User: Which surface of the target does this minibinder cover?

Expert: It covers a helical face of a bacterial HepT-like domain-containing protein, where hydrophobic side chains lie among charged ones.

User: Here is the target: MNSKLLKLAQEIKLEISFLEISIERSLLGWQRYLESNDQLYLDSVALGLHNFYSGLERLFEKVAKVVDGSLPSGANWHQLLLEQISLENPERRPALISVESRKALEEYRGLRHVVRNVYAFQLEPEKLRLLVESAPSIFTQIKTECLAFASFLEH

And the starting binder, which receives every mutation: MSRLERALFTEEELREKGRKFIEEFFPPEQQEEAMKLFEEFLEALRNDDEEEIERLREKIEEYRDDEEYGNLYYFMSRFIDFVEDAEQ

This is the structural model for those sequences.
């Protein structure tokens, strides 16, 4: 077994654990927002969901670099990375995530745009509600897929 | 507002999450050192001590390419980044 691939498998598992914490933080923030109407909690929700997506994107970049040997570039590289990881690389690896997971993640990829807005207190609670409420089920699916991929790297 | 308050977890909740992380991912012979570094990180966060956080980043650099102790580098750097990302 290639020691670089074993290290990558371990890093995937570690990152999945950090992603779980990010989801938990977003859920707690959303609950606190509902109880208080305090804008600070909406900011925490948005940040937590952004960190969830950014952590996944970092994980996908590591797989693309270590396994595929190539990363997308250009203005739309975020979208191209999701596409790359959702497709089999016949000589190197199976798809890391399903097409269903890729489509679900497109909604979270847009949070980069929202979180980086100058007017953070203009966050729309209803859009965040949809994302935070769907995040646990989407994470469970992606966690299963990523752990299966880590097993592939180990064997 | 401290970094801990923005993380929405109490210091004790973070300590427990870190402890579970260490127990799951580290061989027994590394767990004491990992816990020690993590506790130093929690103290630095409590005190909002940027110099101590930077010292910890420098200290873990010794493990970056270590075949046996690379998990320590990954764990500490990711936890530090996790808390610091809350400031973005």
């Amino acid at each position: 077994m290639n020691s670089k691939l074993l290290k990558l498998a371990q890093e995937i598992k570690l990152e999945i654990s950090f992603l779980e914490i990010s989801i938990e933080r977003s859920l707690l923030g959303w609950q606190r927002y509902l109880e208080s109407n305090d804008q600070l909690y909406l900011d925490s929700v948005a940040l937590g969901l952004h960190n969830f997506y950014s952590g996944l994107e970092r994980l996908f970049e590591k797989v693309a670099k270590v396994v595929d040997g190539s990363l997308p570039s250009g203005a739309n590289w975020h979208q191209l990375l999701l596409e790359q990881i959702s497709l089999e690389n016949p000589e190197r690896r199976p798809a890391l995530i399903s097409v269903e997971s890729r489509k679900a993640l497109e909604e979270y990829r847009g949070l980069r745009h929202v979180v980086r807005n100058v007017y953070a207190f203009q966050l729309e609670p209803e859009k965040l509600r949809l994302l935070v409420e769907s995040a646990p089920s989407i994470f469970t699916q992606i966690k299963t897929e990523c752990l299966a991929f880590a097993s592939f790297l180990e064997h | 507002m401290s970094r801990l308050e923005r993380a929405l977890f109490t210091e004790e909740e973070l300590r427990e999450k870190g402890r579970k992380f260490i127990e799951e991912f580290f061989p027994p012979e590394q767990q004491e050192e990992a816990m020690k570094l993590f506790e130093e990180f929690l103290e630095a966060l409590r005190n909002d001590d940027e110099e101590e956080i930077e010292r910890l980043r420098e200290k873990i650099e010794e493990y970056r390419d270590d075949e046996e102790y690379g998990n320590l580098y990954y764990f500490m750097s990711r936890f530090i980044d996790f808390v610091e990302d809350a400031e973005q």

What are the outcomes based on?

Expert: Structures and binding verdicts alike come from computed models of the interface, not measurements. Each round is compared with the reference, the best design so far.

User: Should I worry about histidine in place of Asn71 with methionine in place of Ala86?

Expert: No, predicted binding is about the same, so the reference stays. Both original residues only graze the target. Met86 rests against the target's Arg25 and forms a backbone hydrogen bond with it, while His71 finds no steady partner.

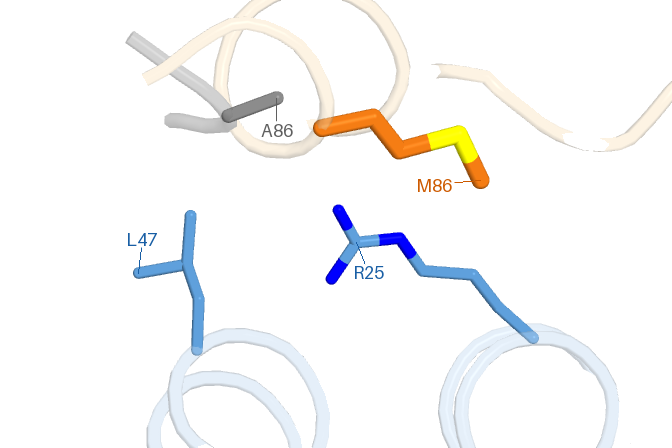
Methionine in place of Ala86 near the target's Arg25 and Leu47, with the old side chain gray, the new one orange and target residues blue. In every panel, a dashed line is a polar contact in that particular model; the text goes by what most predictions agree on, which may be fewer bonds.

User: Does isoleucine in place of Phe25 favour or disfavour binding?

Expert: It is predicted to disfavour binding and is dropped. Phe25 lies against the target's Lys13 and Leu14, and the variant has no reliable docked arrangement. A shorter, branched side chain may fit there less well than a flat ring.

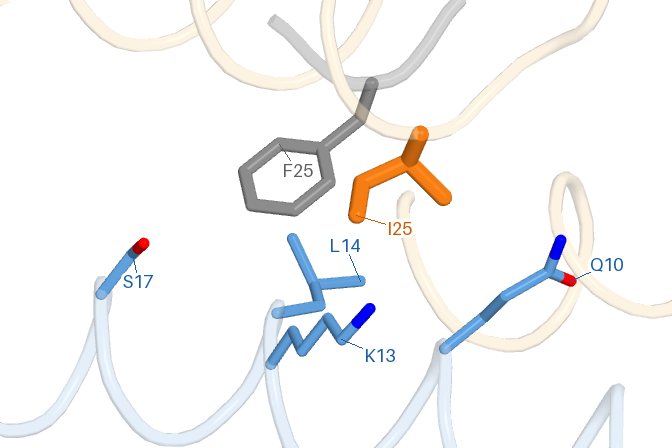
Isoleucine in place of Phe25, with the target's Lys13, Leu14 and Ser17.

User: Is binding lower or higher with glycine in place of Leu8 and methionine in place of Phe82?

Expert: Lower, in the prediction, so neither stays. Leu8 touches the target's Arg25 and Tyr41, and Phe82 its Ile21 and Arg25. The variant's placement is uncertain. Glycine removes a hydrophobic side chain and loosens the loop, but either mutation could contribute.

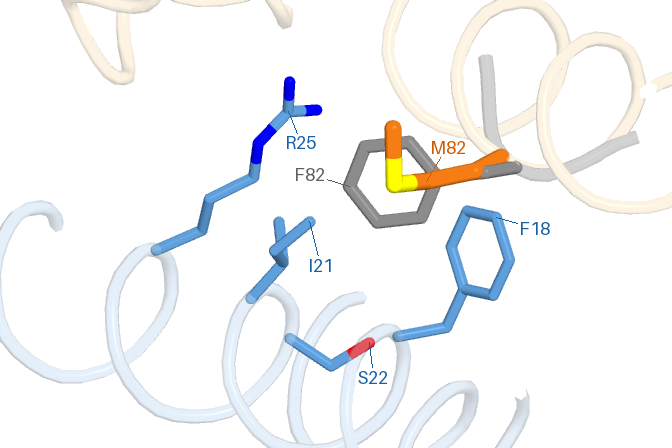
Methionine in place of Phe82, with the target's Phe18, Ile21 and Arg25.

User: How does alanine in place of Arg78 look, with aspartate in place of Phe82?

Expert: Poor; modelled binding deteriorates, and both are discarded. Arg78 forms a salt bridge with the target's Glu15 and leans on its Phe18. Alanine can do neither, and aspartate brings charge to a hydrophobic contact, possibly explaining why no convincing complex emerges.

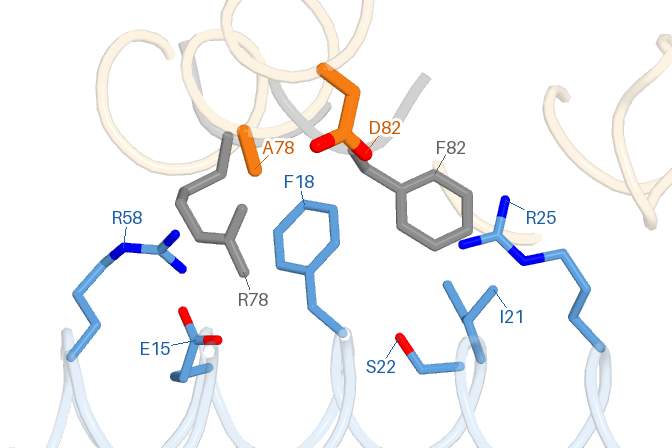
Alanine in place of Arg78 and aspartate in place of Phe82, overlaid on the reference pose near the target's Glu15, Phe18 and Ile21.

User: Could aspartate in place of Arg6 and glutamate in place of Phe9 wreck binding?

Expert: They are predicted to worsen it, so the reference holds. Arg6 is peripheral, but Phe9 covers the target's Ile21, Glu24 and Arg25. The variant docks unreliably, perhaps because glutamate gives up that packing and brings like charge toward Glu24.

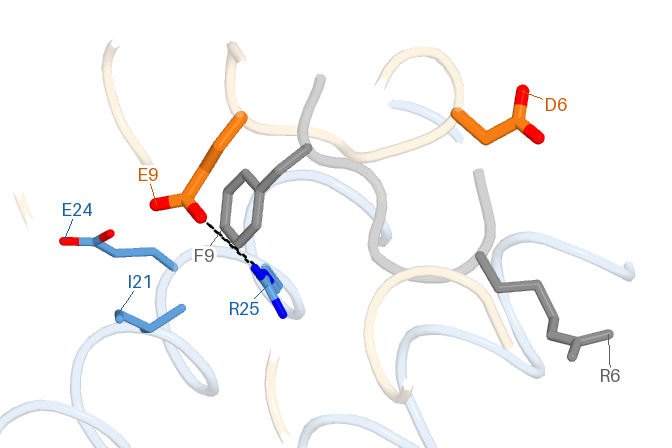
Aspartate in place of Arg6 and glutamate in place of Phe9, with the target's Ile21, Glu24 and Arg25.

User: Comment on glutamate in place of Arg78 with leucine in place of Phe82.

Expert: The pair disfavours predicted binding and is set aside. No dependable pose remains. Reversing the charge could turn the salt bridge with the target's Glu15 into repulsion, outweighing any attraction to its nearby Arg58. Leucine's share is unresolved.

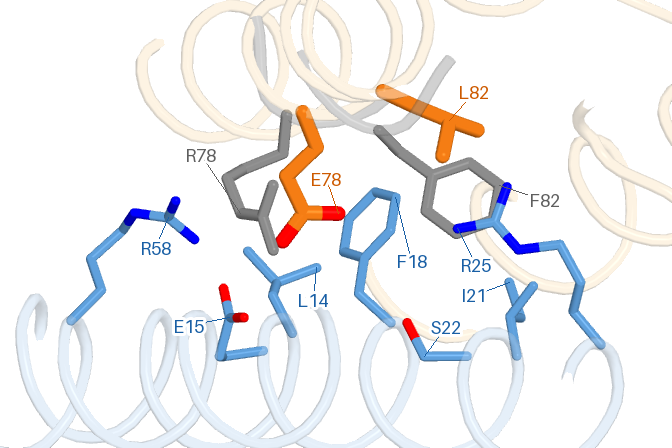
Glutamate in place of Arg78 and leucine in place of Phe82, overlaid on the reference pose near the target's Glu15, Phe18 and Arg58.

User: Is binding lower or higher with leucine in place of Ala7?

Expert: Much higher, as computed, and this becomes the reference. Both side chains merely brush the target's Arg25, so direct contact does not explain it. The binder's Leu8 gains a backbone hydrogen bond to the target's Arg32, suggesting that the neighbouring loop settles differently.

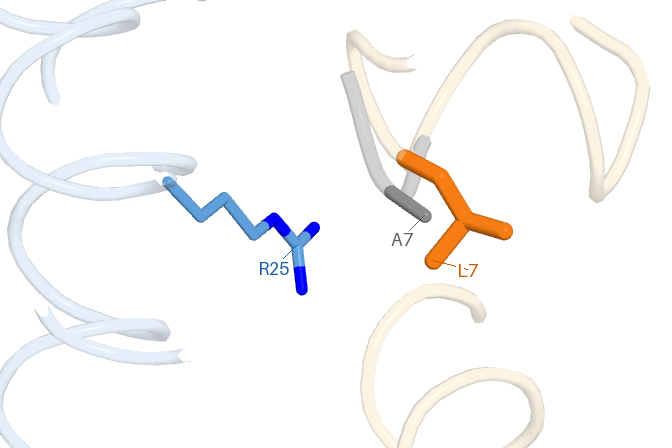
Leucine in place of Ala7, beside the target's Arg25.

User: How does histidine in place of Lys17 look, with glutamine in place of Ala86?

Expert: Unfavourable; predicted binding falls, and neither is kept. His17 still meets the target's Ile21 but lacks lysine's salt bridge to Glu24, plausibly because it is shorter and mostly uncharged. Gln86 remains marginal, and the binder's Leu8 loses its bond to Arg32.

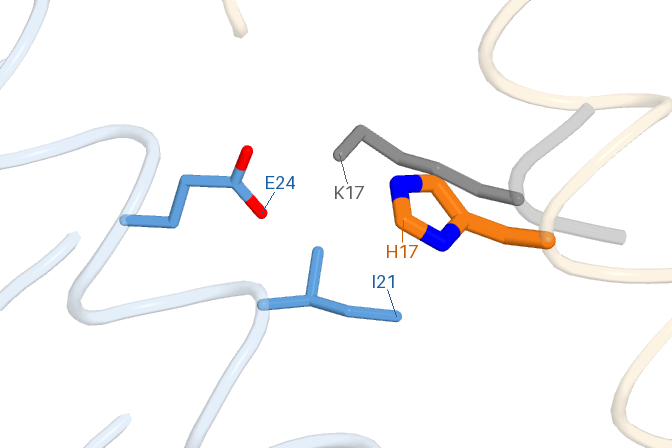
Histidine in place of Lys17, with the target's Ile21 and Glu24.

User: Should I worry about methionine in place of Leu8?

Expert: No, it seems to leave modelled binding alone, and leucine stays. Flexible methionine retains the contacts with the target's Leu28, Tyr41 and Arg32 and also reaches Arg25, Gly29 and Ser44. Touching more residues need not improve a design.

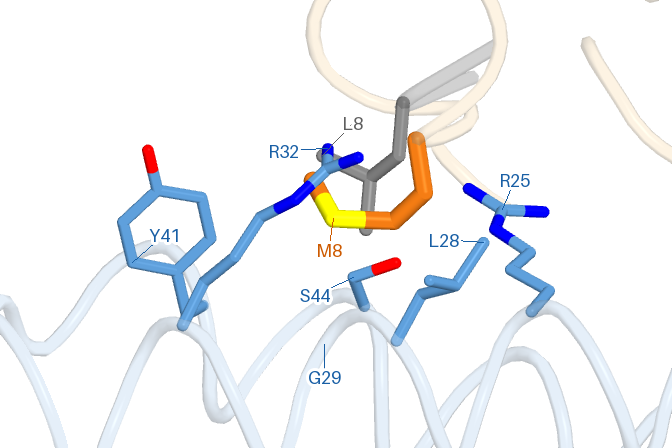
Methionine in place of Leu8, among the target's Leu28, Arg32 and Tyr41.

User: Does isoleucine in place of Leu7, with histidine in place of Phe25, favour or disfavour binding?

Expert: It favours predicted binding, and both enter the reference. His25 preserves the ring's contacts with the target's Lys13, Leu14 and Ser17 and adds a hydrogen bond to Ser17. Ile7 stays peripheral, while the binder's Asn71 and Phe82 gain packing. A polar ring may suit this spot, though the credit cannot be divided.

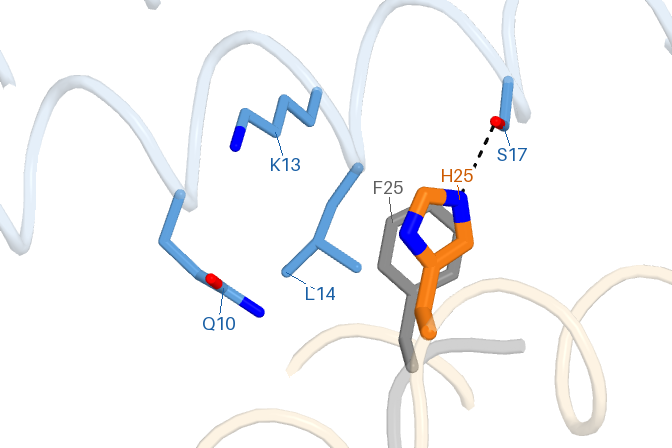
Histidine in place of Phe25, with the target's Lys13, Leu14 and Ser17.

User: Is binding lower or higher with leucine in place of Ile7 and arginine in place of Tyr74?

Expert: Far lower, by prediction, so both are rejected. Tyr74 lies against the target's Leu14 and hydrogen-bonds to its Glu15; the variant has no trustworthy placement. Since an earlier reference carries Leu7, losing the aromatic ring is the likelier cause.

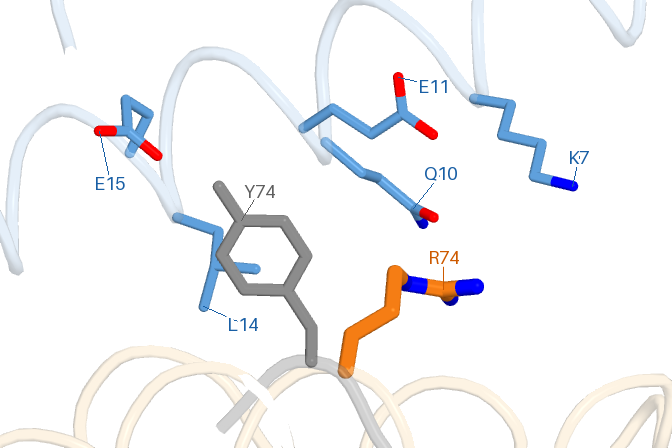
Arginine in place of Tyr74, with the target's Glu11, Leu14 and Glu15.

User: How does glutamine in place of Phe21 look, with methionine in place of Phe82?

Expert: Unremarkable, with computed binding essentially unchanged and the reference retained. Gln21 keeps the target's Ser17 and Phe18 but loses Leu14, and Met82 makes only faint contact. New backbone hydrogen bonds from binder positions 6 and 7 to the target's Arg25 may compensate. This tolerance casts suspicion on the earlier Gly8.

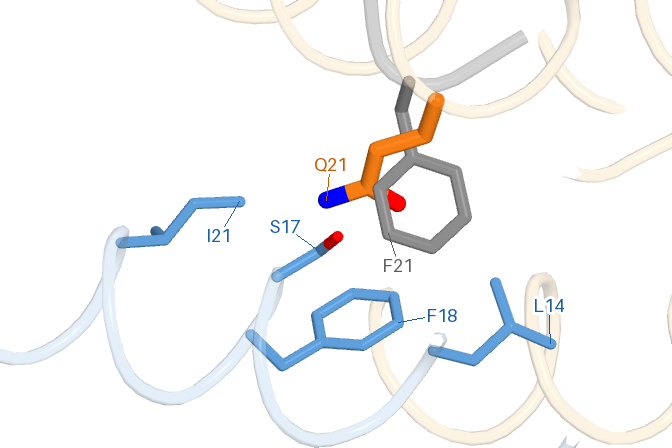
Glutamine in place of Phe21, with the target's Leu14, Ser17 and Phe18.

User: Might glutamine in place of Leu8 and glutamate in place of Phe82 wreck binding?

Expert: Yes, it is predicted to worsen sharply, and neither is adopted. Leu8 nestles against the target's Leu28 and Tyr41, and Phe82 against its Phe18 and Ile21. Making both polar probably undermines these hydrophobic contacts, and the docking becomes uncertain.

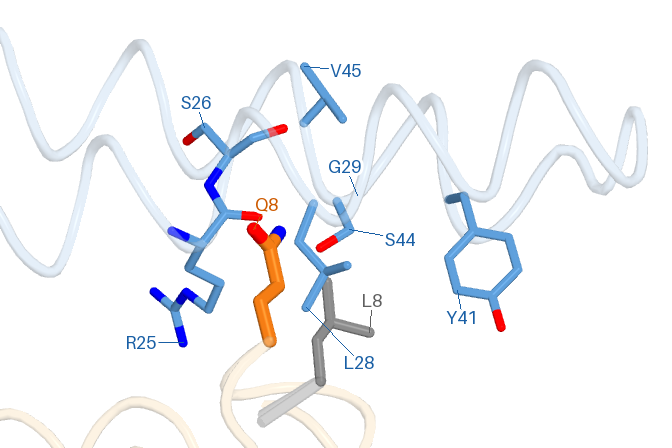
Glutamine in place of Leu8, overlaid on the reference pose near the target's Arg25, Leu28 and Tyr41.

User: Comment on histidine in place of Phe21 with aspartate in place of Tyr74.

Expert: They strongly disfavour modelled binding and are dropped. His21 hydrogen-bonds to the target's Ser17 but leaves Phe18, while the binder's His25 loses its own Ser17 bond. Asp74 trades tyrosine's contacts for a salt bridge with the target's Lys7, uncomfortably near Glu11. Either mutation could be costly.

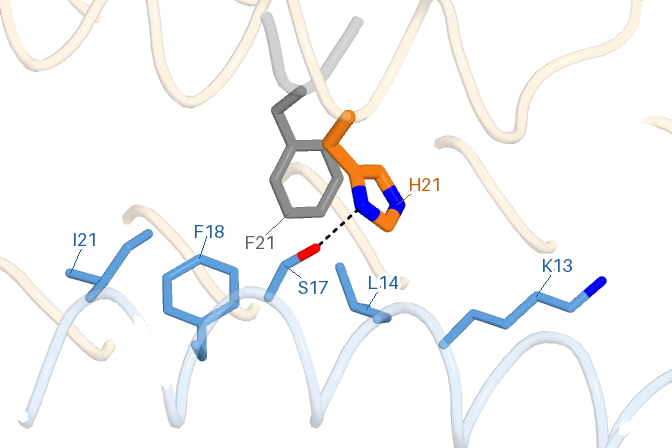
Histidine in place of Phe21, with the target's Leu14, Ser17 and Phe18.

User: Is binding lower or higher with leucine in place of Ile7 and isoleucine in place of Phe21?

Expert: Higher, in the prediction, and both are kept. The binder's Ile21 holds the target's Ser17 and Phe18 but releases Leu14, while Leu7 remains peripheral. The binder's Arg6 gains a backbone hydrogen bond to Arg25, and other contacts come and go without clearly explaining the improvement.

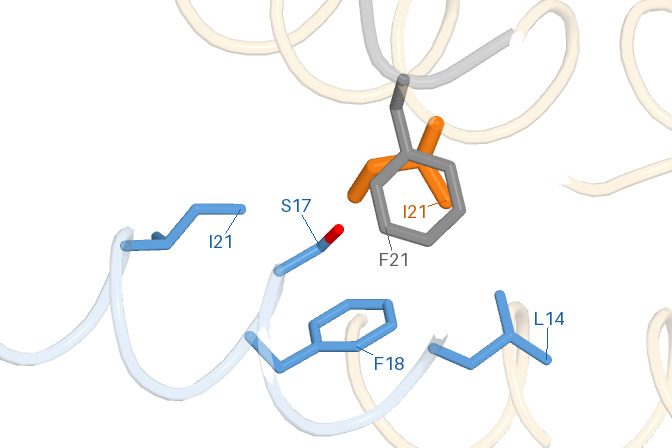
Isoleucine in place of Phe21, with the target's Leu14, Ser17 and Phe18.

User: Which design is best overall, and what does this target want?

Expert: The best carries Leu7, Ile21 and His25, and its predicted binding far exceeds the start's: MSRLERLLFTEEELREKGRKIIEEHFPPEQQEEAMKLFEEFLEALRNDDEEEIERLREKIEEYRDDEEYGNLYYFMSRFIDFVEDAEQ

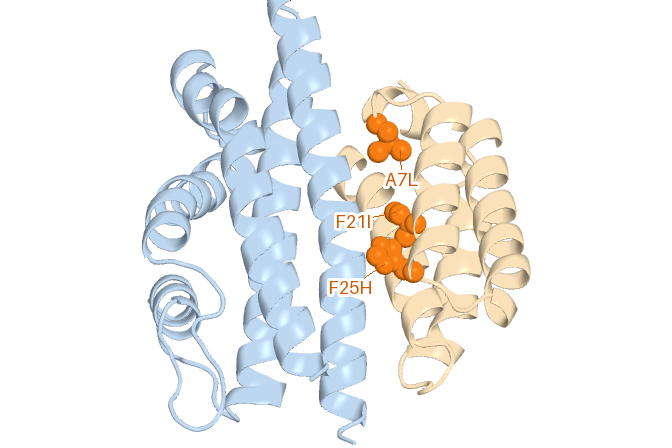
The final complex, with the target pale blue, the binder pale orange and side chains that differ from the start as orange spheres.

The predictions favor hydrophobic cover of the target's helices: the binder's Leu8 or Met8 against Leu28 and Tyr41, Phe9 against Ile21, and Phe75, Phe79 and Phe82 around Phe18. They also favor keeping the binder's Tyr74 and Arg78 beside the target's Glu15, and Lys17 opposite Glu24, though much of this evidence comes from paired mutations.

On the binder, position 7 suits leucine or isoleucine, position 21 accepts isoleucine, and position 25 appears to prefer a ring. The predictions argue against glycine or glutamine at 8, acidic residues at 9, 78 or 82, and either charge at 74.